# Side-Chain Preferences at the Interface of a Minibinder and a Putative Endonuclease

The target was a putative restriction endonuclease domain-containing protein from Planctomycetota, possibly represented here by a single domain.

Target sequence: MATAAASTWTAEQFGSRPDPGHPEELVRGRIVRMPPPNRRHGQVCGQSYFLIRQHVDEHDLGHVLSNDAGVITGRDPDTVRGADVAFYSYARLPRGPLPQSYGPEVPELVVEVRSPGDRWPDLLAKVTEYLNAGVVAVVVLDPDARSAQVYRVDQPPRILGPEEELTVPDLLGDFRVAVRRFFD

Starting minibinder, 63 residues: MDKKIDTERYFDELNRVARKFLRKLREADRLGELKDGKTKNQLYDKLRRELDEVQERAEERAR

Computed backbone of the complex, before any changes:
Amino acid sequence: MATAAASTWTAEQFGSRPDPGHPEELVRGRIVRMPPPNRRHGQVCGQSYFLIRQHVDEHDLGHVLSNDAGVITGRDPDTVRGADVAFYSYARLPRGPLPQSYGPEVPELVVEVRSPGDRWPDLLAKVTEYLNAGVVAVVVLDPDARSAQVYRVDQPPRILGPEEELTVPDLLGDFRVAVRRFFD
Amino acid sequence: MDKKIDTERYFDELNRVARKFLRKLREADRLGELKDGKTKNQLYDKLRRELDEVQERAEERAR
């Protein structure tokens, strides 16, 4: 099947490939080229990582990853998404250096930063992939609207304006940051 | 163009579609219906179509 009818890749095959020199994701067995992020996207991703990492380190909660570290969100066929920011508690991912590979563990928290070319239908499809894979909360930051939307399974999303505070108490304890600070 | 879209209704409709899909996907998984990758792809294709339809309706209302 994979060799004769259509070429589909596993997460393991995808991860063992030589560096293609451009961003990619694996989407239901097919390699999809991603555009490089713009500077505003990088700025907001970096700020998000900093705010979350500072809190996580202070309270010794887990690992915070950036740089589109791959998350396996589906199998058979396989999907690997590059999360802008990912938090794994030590319960999901033990202390110590992480392997140089994708793994089965999924983060409890994903932050995705919207770029101008990201259509909301496409973003929502990705959010459903994360939640179905076992991510507890997905935060979508929209720099244009200066807003945050918090998605969880079986709940309506919380939509937060710039002066409202983002909290994720079940995952990050007393973390409390005005949404506008992610866009500073 | 985005200023003409009723944002509250738009996100409400998108989120209803996404939540319905998650319930369907979980039920299909529980029933063993997702063992065939073709079925999973069909469900995600349906999700994509329904989300696109929400987008199209919102744009039509804004014209």

The site centred on a target helix bearing W120, P121, L124, A125, T128 and N132. Target Y151 and the loop from R152 to P157 flanked it, with R28, R75 and R119 elsewhere on the rim. The binder presented two helices to this surface. Below, target residues are marked as such, and all others belong to the binder.

Each mutant was made from, and compared with, the best design so far, called the incumbent. All structures and effects described were predicted by computation, and none was checked by experiment.

## The target helix and its neighbouring loop

Y10L+A18S+L51W made predicted binding far weaker. On helix 1, Y10 had rested against target W120 and A18 had grazed target L124 and T128, while L51 on helix 2 had fitted against target P121, L124 and A125. The mutant could not be placed reliably. Crowding by tryptophan, a hydroxyl in nonpolar surroundings and loss of the tyrosine ring were all possible causes.

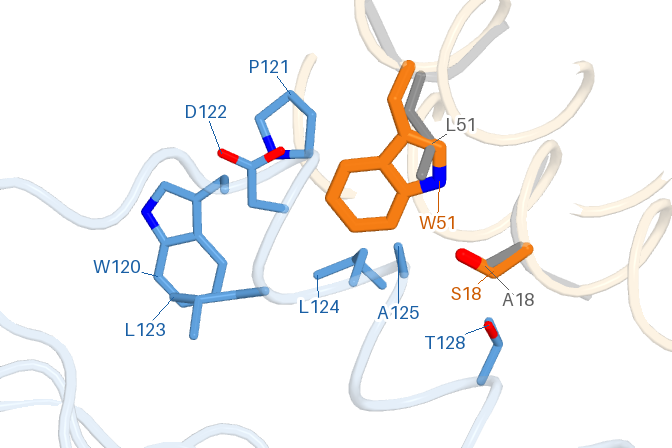
L51W and A18S laid onto the earlier pose near target P121, L124, A125 and T128, with old side chains gray, new ones orange and target residues blue. Here and below, any dashes link polar atoms that lie close in one sampled model; a bond that most other predictions lack is treated as absent in the text.

With R19M, predicted affinity rose. The helix 1 arginine had lain along target Q155 and P156, whereas methionine met target P157, whose ring probably suited a flexible, uncharged partner. Nearby, L14 gained contact with target W120 and L124, and N15 formed a hydrogen bond to target Y151. This mutant became the incumbent.

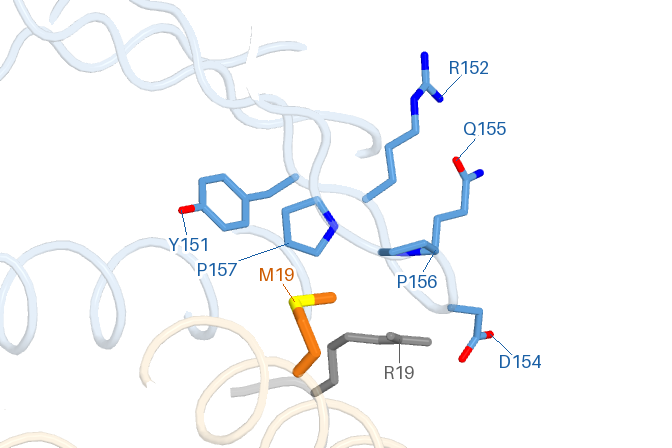
R19M beside target Y151, Q155, P156 and P157.

Y10F+L14K+L22I gave a much lower predicted affinity. Y10 and L14 had both touched target W120, L14 also reaching target L124, and L22 had sat against target L131, N132 and V153. No trustworthy pose emerged. Lysine may have brought charge into a hydrophobic patch, or branched isoleucine may have fitted poorly.

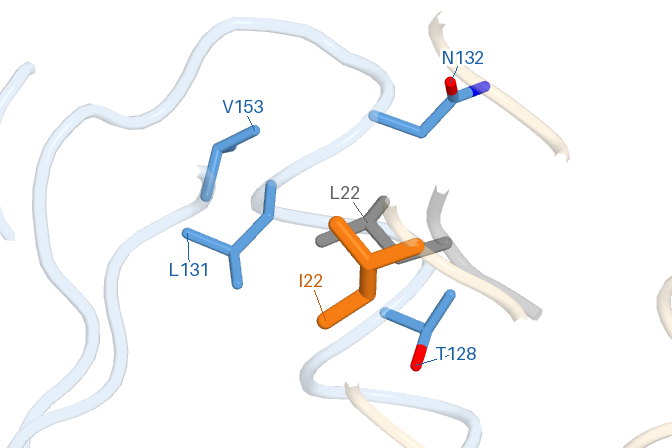
L22I near target T128, L131, N132 and V153.

## The rim of the site

T7E+L31K+D52N left predicted affinity essentially unchanged. Positions 7 and 31 made no lasting contact with the target before or after. On helix 2, the salt bridge from D52 to target R119 became a hydrogen bond from N52, suggesting that a neutral polar partner sufficed. The incumbent was retained.

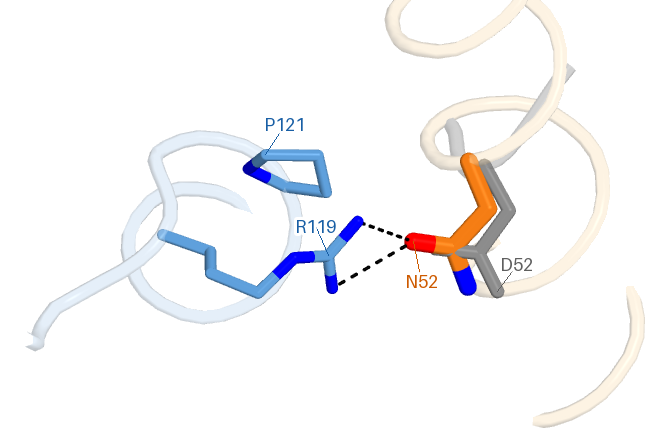
D52N beside target R119 and P121.

After F21S+D29T+N41D, predicted binding was also about the same. Serine gave up the contact of F21 with target T128, and threonine lost the faint touch of D29 on target N132. N41 had hydrogen-bonded to target R28, but aspartate only brushed that arginine despite its complementary charge. The contacts did not explain why these losses cost so little, and the edits were dropped.

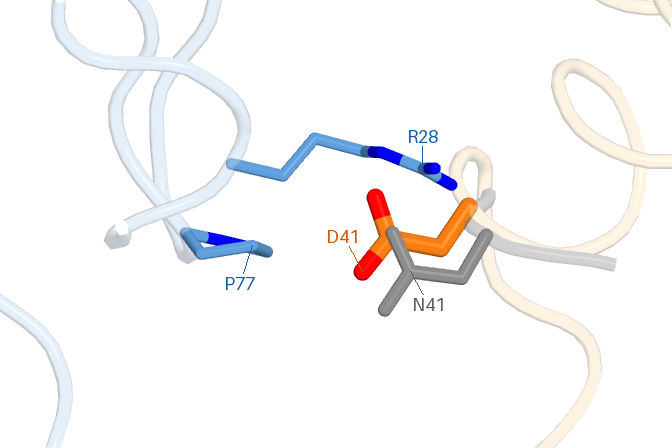
N41D near target R28 and P77.

K4E+M19R+Q55N caused predicted affinity to fall steeply. Position 4 stayed clear of the target, and N55 touched target P121 as Q55 had. The restored arginine returned from target P157 to target Q155 and P156, while L14 left target W120 and N15 lost its hydrogen bond to target Y151. This mirrored R19M and implicated the reversal, although the other edits may have deepened the fall.

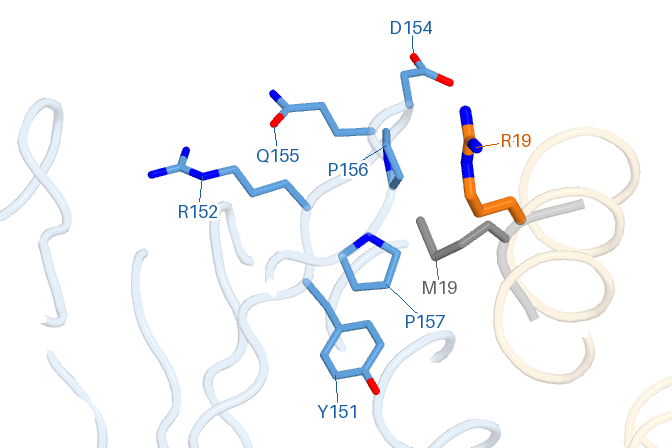
M19R beside target Y151, Q155, P156 and P157.

For T7E+N41T+R48L, predicted binding was stronger. E7 made no steady contact, and T41 only skimmed target R28 and P77, forfeiting the asparagine's hydrogen bond. On helix 2, R48 had formed a salt bridge with target D122 but also lay near the like charge of target R119. Leucine instead settled on target A125, perhaps replacing mixed electrostatics with simple nonpolar contact. Meanwhile, the N15 hydrogen bond moved from target Y151 to the backbone of target Q155. The contributions could not be separated, and all three edits were carried forward.

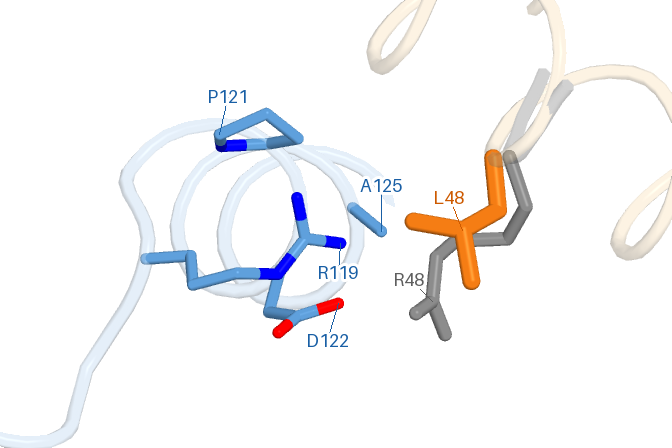
R48L among target R119, P121, D122 and A125.

## The hydrophobic centre and its surroundings

A18V+F21G+D52N had a higher predicted affinity and became the incumbent. Alanine had scarcely reached target L124, whereas valine rested against it, plausibly filling spare room. Glycine removed the ring that had met target T128, and N52 again exchanged the salt bridge to target R119 for a hydrogen bond. L14 regained target W120, and N15 returned to target Y151. A closer fit of helix 1 was a reasonable inference, but none of these edits was tested alone.

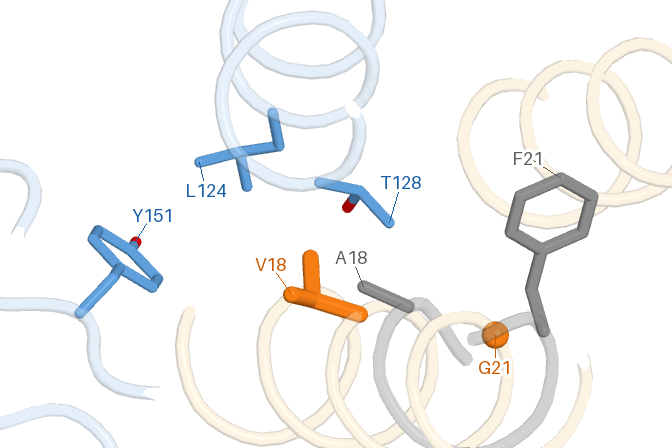
A18V and F21G near target L124, T128 and Y151.

With F11Y+L22W+T41V, predicted binding became much weaker. F11 had spanned target W120, Q149 and I159, but tyrosine kept only the tryptophan, to which it added a hydrogen bond. W22 retained most of the leucine's partners but lost target N132, while V41 stayed on target R28 and also reached target P77. The larger side chains at 11 and 22 may have disturbed an already close fit, which a new hydrogen bond would not necessarily repay.

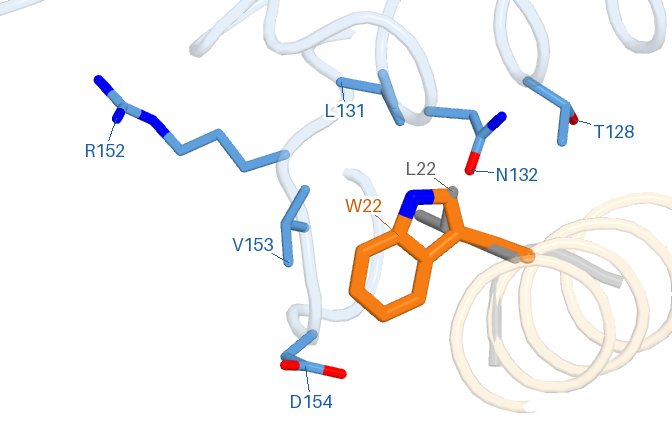
L22W among target T128, L131, N132 and V153.

D12A made no appreciable difference to predicted affinity and was not kept. Neither side chain engaged the target, so this helix 1 charge appeared dispensable, although L22 lost touch with target V153.

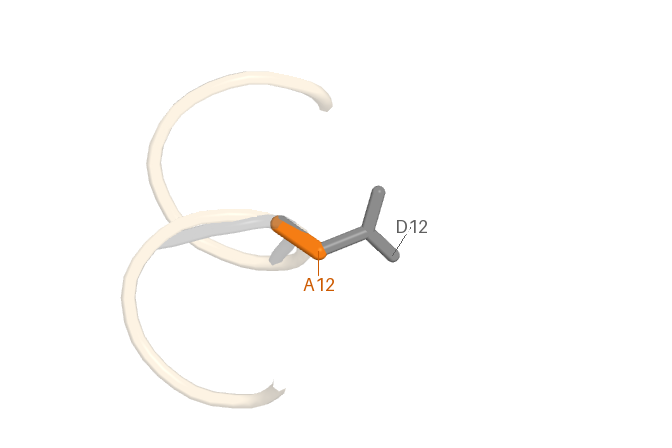
D12A, with no target residue close enough to be drawn.

L14F+D45Q+L51Q sent predicted affinity sharply lower. L14 had lain against target W120 and L124, and L51 against target P121, L124 and A125, while D45 had no stable partner in the incumbent. The mutant yielded no dependable pose. Extra bulk at 14 or a polar amide at 51 could have disrupted the patch where both binder helices converged.

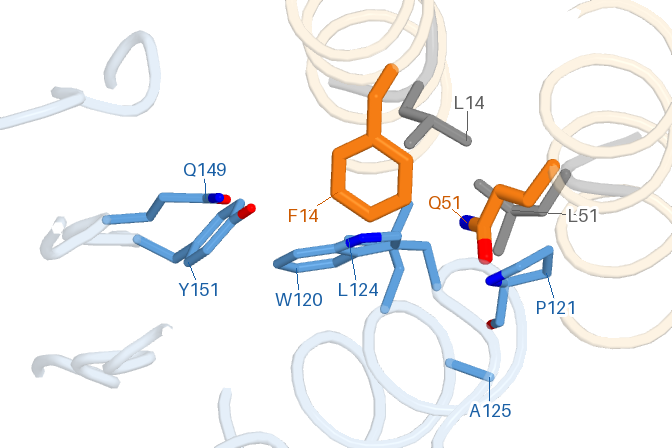
L51Q and L14F near target W120, P121, L124 and A125.

## The aromatic contacts and the binder's outer surface

D6K+Y10F+V54A left predicted binding much as it was. Positions 6 and 54 lay outside the interface, and phenylalanine preserved the tyrosine's contact with target W120. K4 gained a salt bridge to target E164 and E7 a hydrogen bond to target S147. These gains may have been offset as E7 approached the like charge of target D142 and L14 left target W120. The incumbent stood.

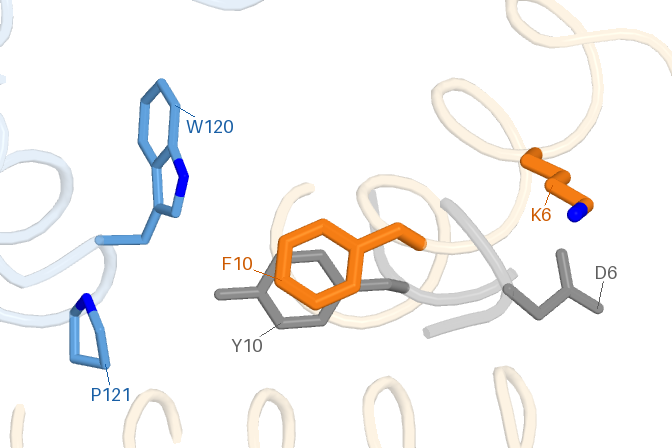
Y10F and D6K, shown with target W120 and P121.

With I5E+D12A+K46Q, predicted affinity held steady, and the edits were set aside. These positions, in the N-terminal loop, helix 1 and helix 2 respectively, made no persistent target contact, which probably explained their tolerance of altered charge.

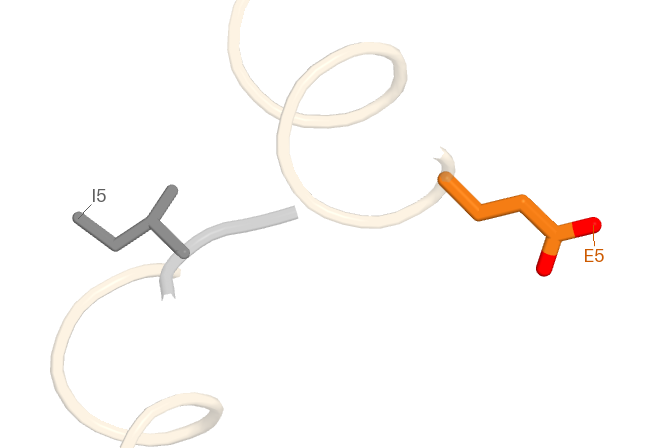
I5E, with the old binder laid onto the new pose and no target residue near enough to be drawn.

Y10F alone produced no clear change in predicted binding and was not adopted. The ring still met target W120, so the hydroxyl seemed unnecessary, although L22 slipped from target N132. This pointed to L14K or L22I as the likelier liability in the earlier Y10F+L14K+L22I mutant, allowing for the different background.

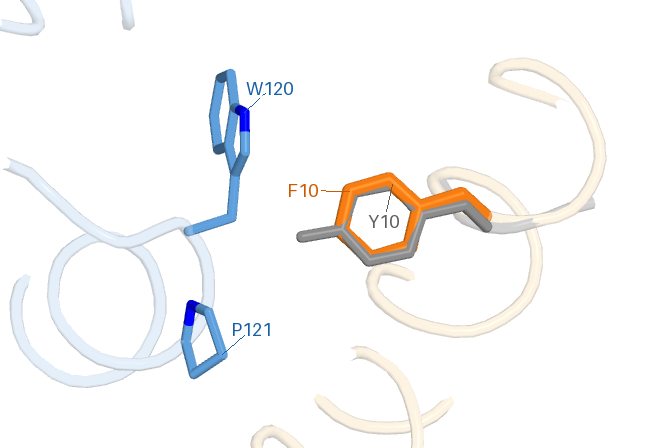
Y10F beside target W120 and P121.

F11S+R26L+Y44F resulted in far weaker predicted binding. Serine abandoned target W120 and Q149 and only grazed target I159. Leucine lost the salt bridge from R26 to target D154 and hardly reached target V153. Y44 had leaned on target R28 and E129 and hydrogen-bonded to target N132, whereas phenylalanine, lacking the hydroxyl, lay against target T128 and E129. Each edit removed a plausible source of stability, so none could be singled out.

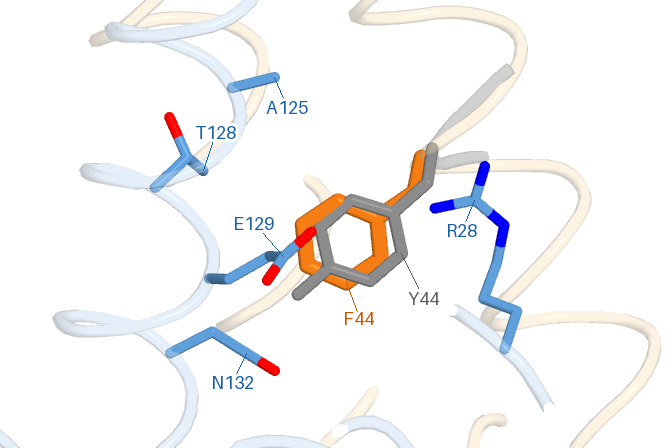
Y44F near target R28, T128, E129 and N132.

K3E+T39I+Q42R roughly matched the incumbent in predicted affinity and did not replace it. Neither loop position 3 nor helix 2 positions 39 and 42 held a steady target contact. L22 again lost target N132 without evident cost.

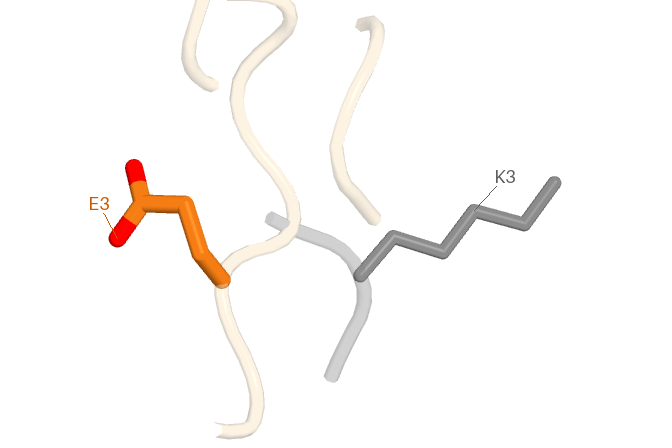
K3E, with the old binder laid onto the new pose and no target residue within drawing distance.

## The interface as a whole

The best design carried T7E+A18V+R19M+F21G+N41T+R48L+D52N. Its predicted binding was far stronger than that of the starting design, and its interface was modelled with confidence.

Final sequence: MDKKIDEERYFDELNRVVMKGLRKLREADRLGELKDGKTKTQLYDKLLRELNEVQERAEERAR

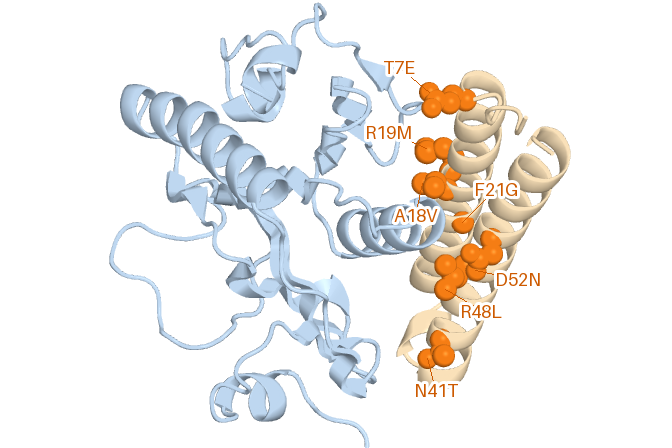
The final complex, with the target pale blue, the binder pale orange and side chains that differ from the start as orange spheres.

The predictions favored a closely fitted nonpolar face against the target helix. Aromatic rings at 10 and 11 met target W120, while L14, V18 and L51 gathered around target L124. L22 and L47 covered target T128, and L48 ended up against target P121. The best-isolated preference was for methionine over arginine at 19, beside target P157.

Around this centre, the favored design paired N15 with target Y151, R26 with target D154, K40 with the backbone of target R75, Y44 with target N132 and N52 with target R119, though none was tested singly. Salt bridges from 48 and 52 and a large side chain at 21 appeared unnecessary, and edits away from the interface offered little. Judging from combined edits, the predictions favored avoiding charge or extra bulk at 14, polar or oversized residues at 51, and departures from phenylalanine at 11 or leucine at 22.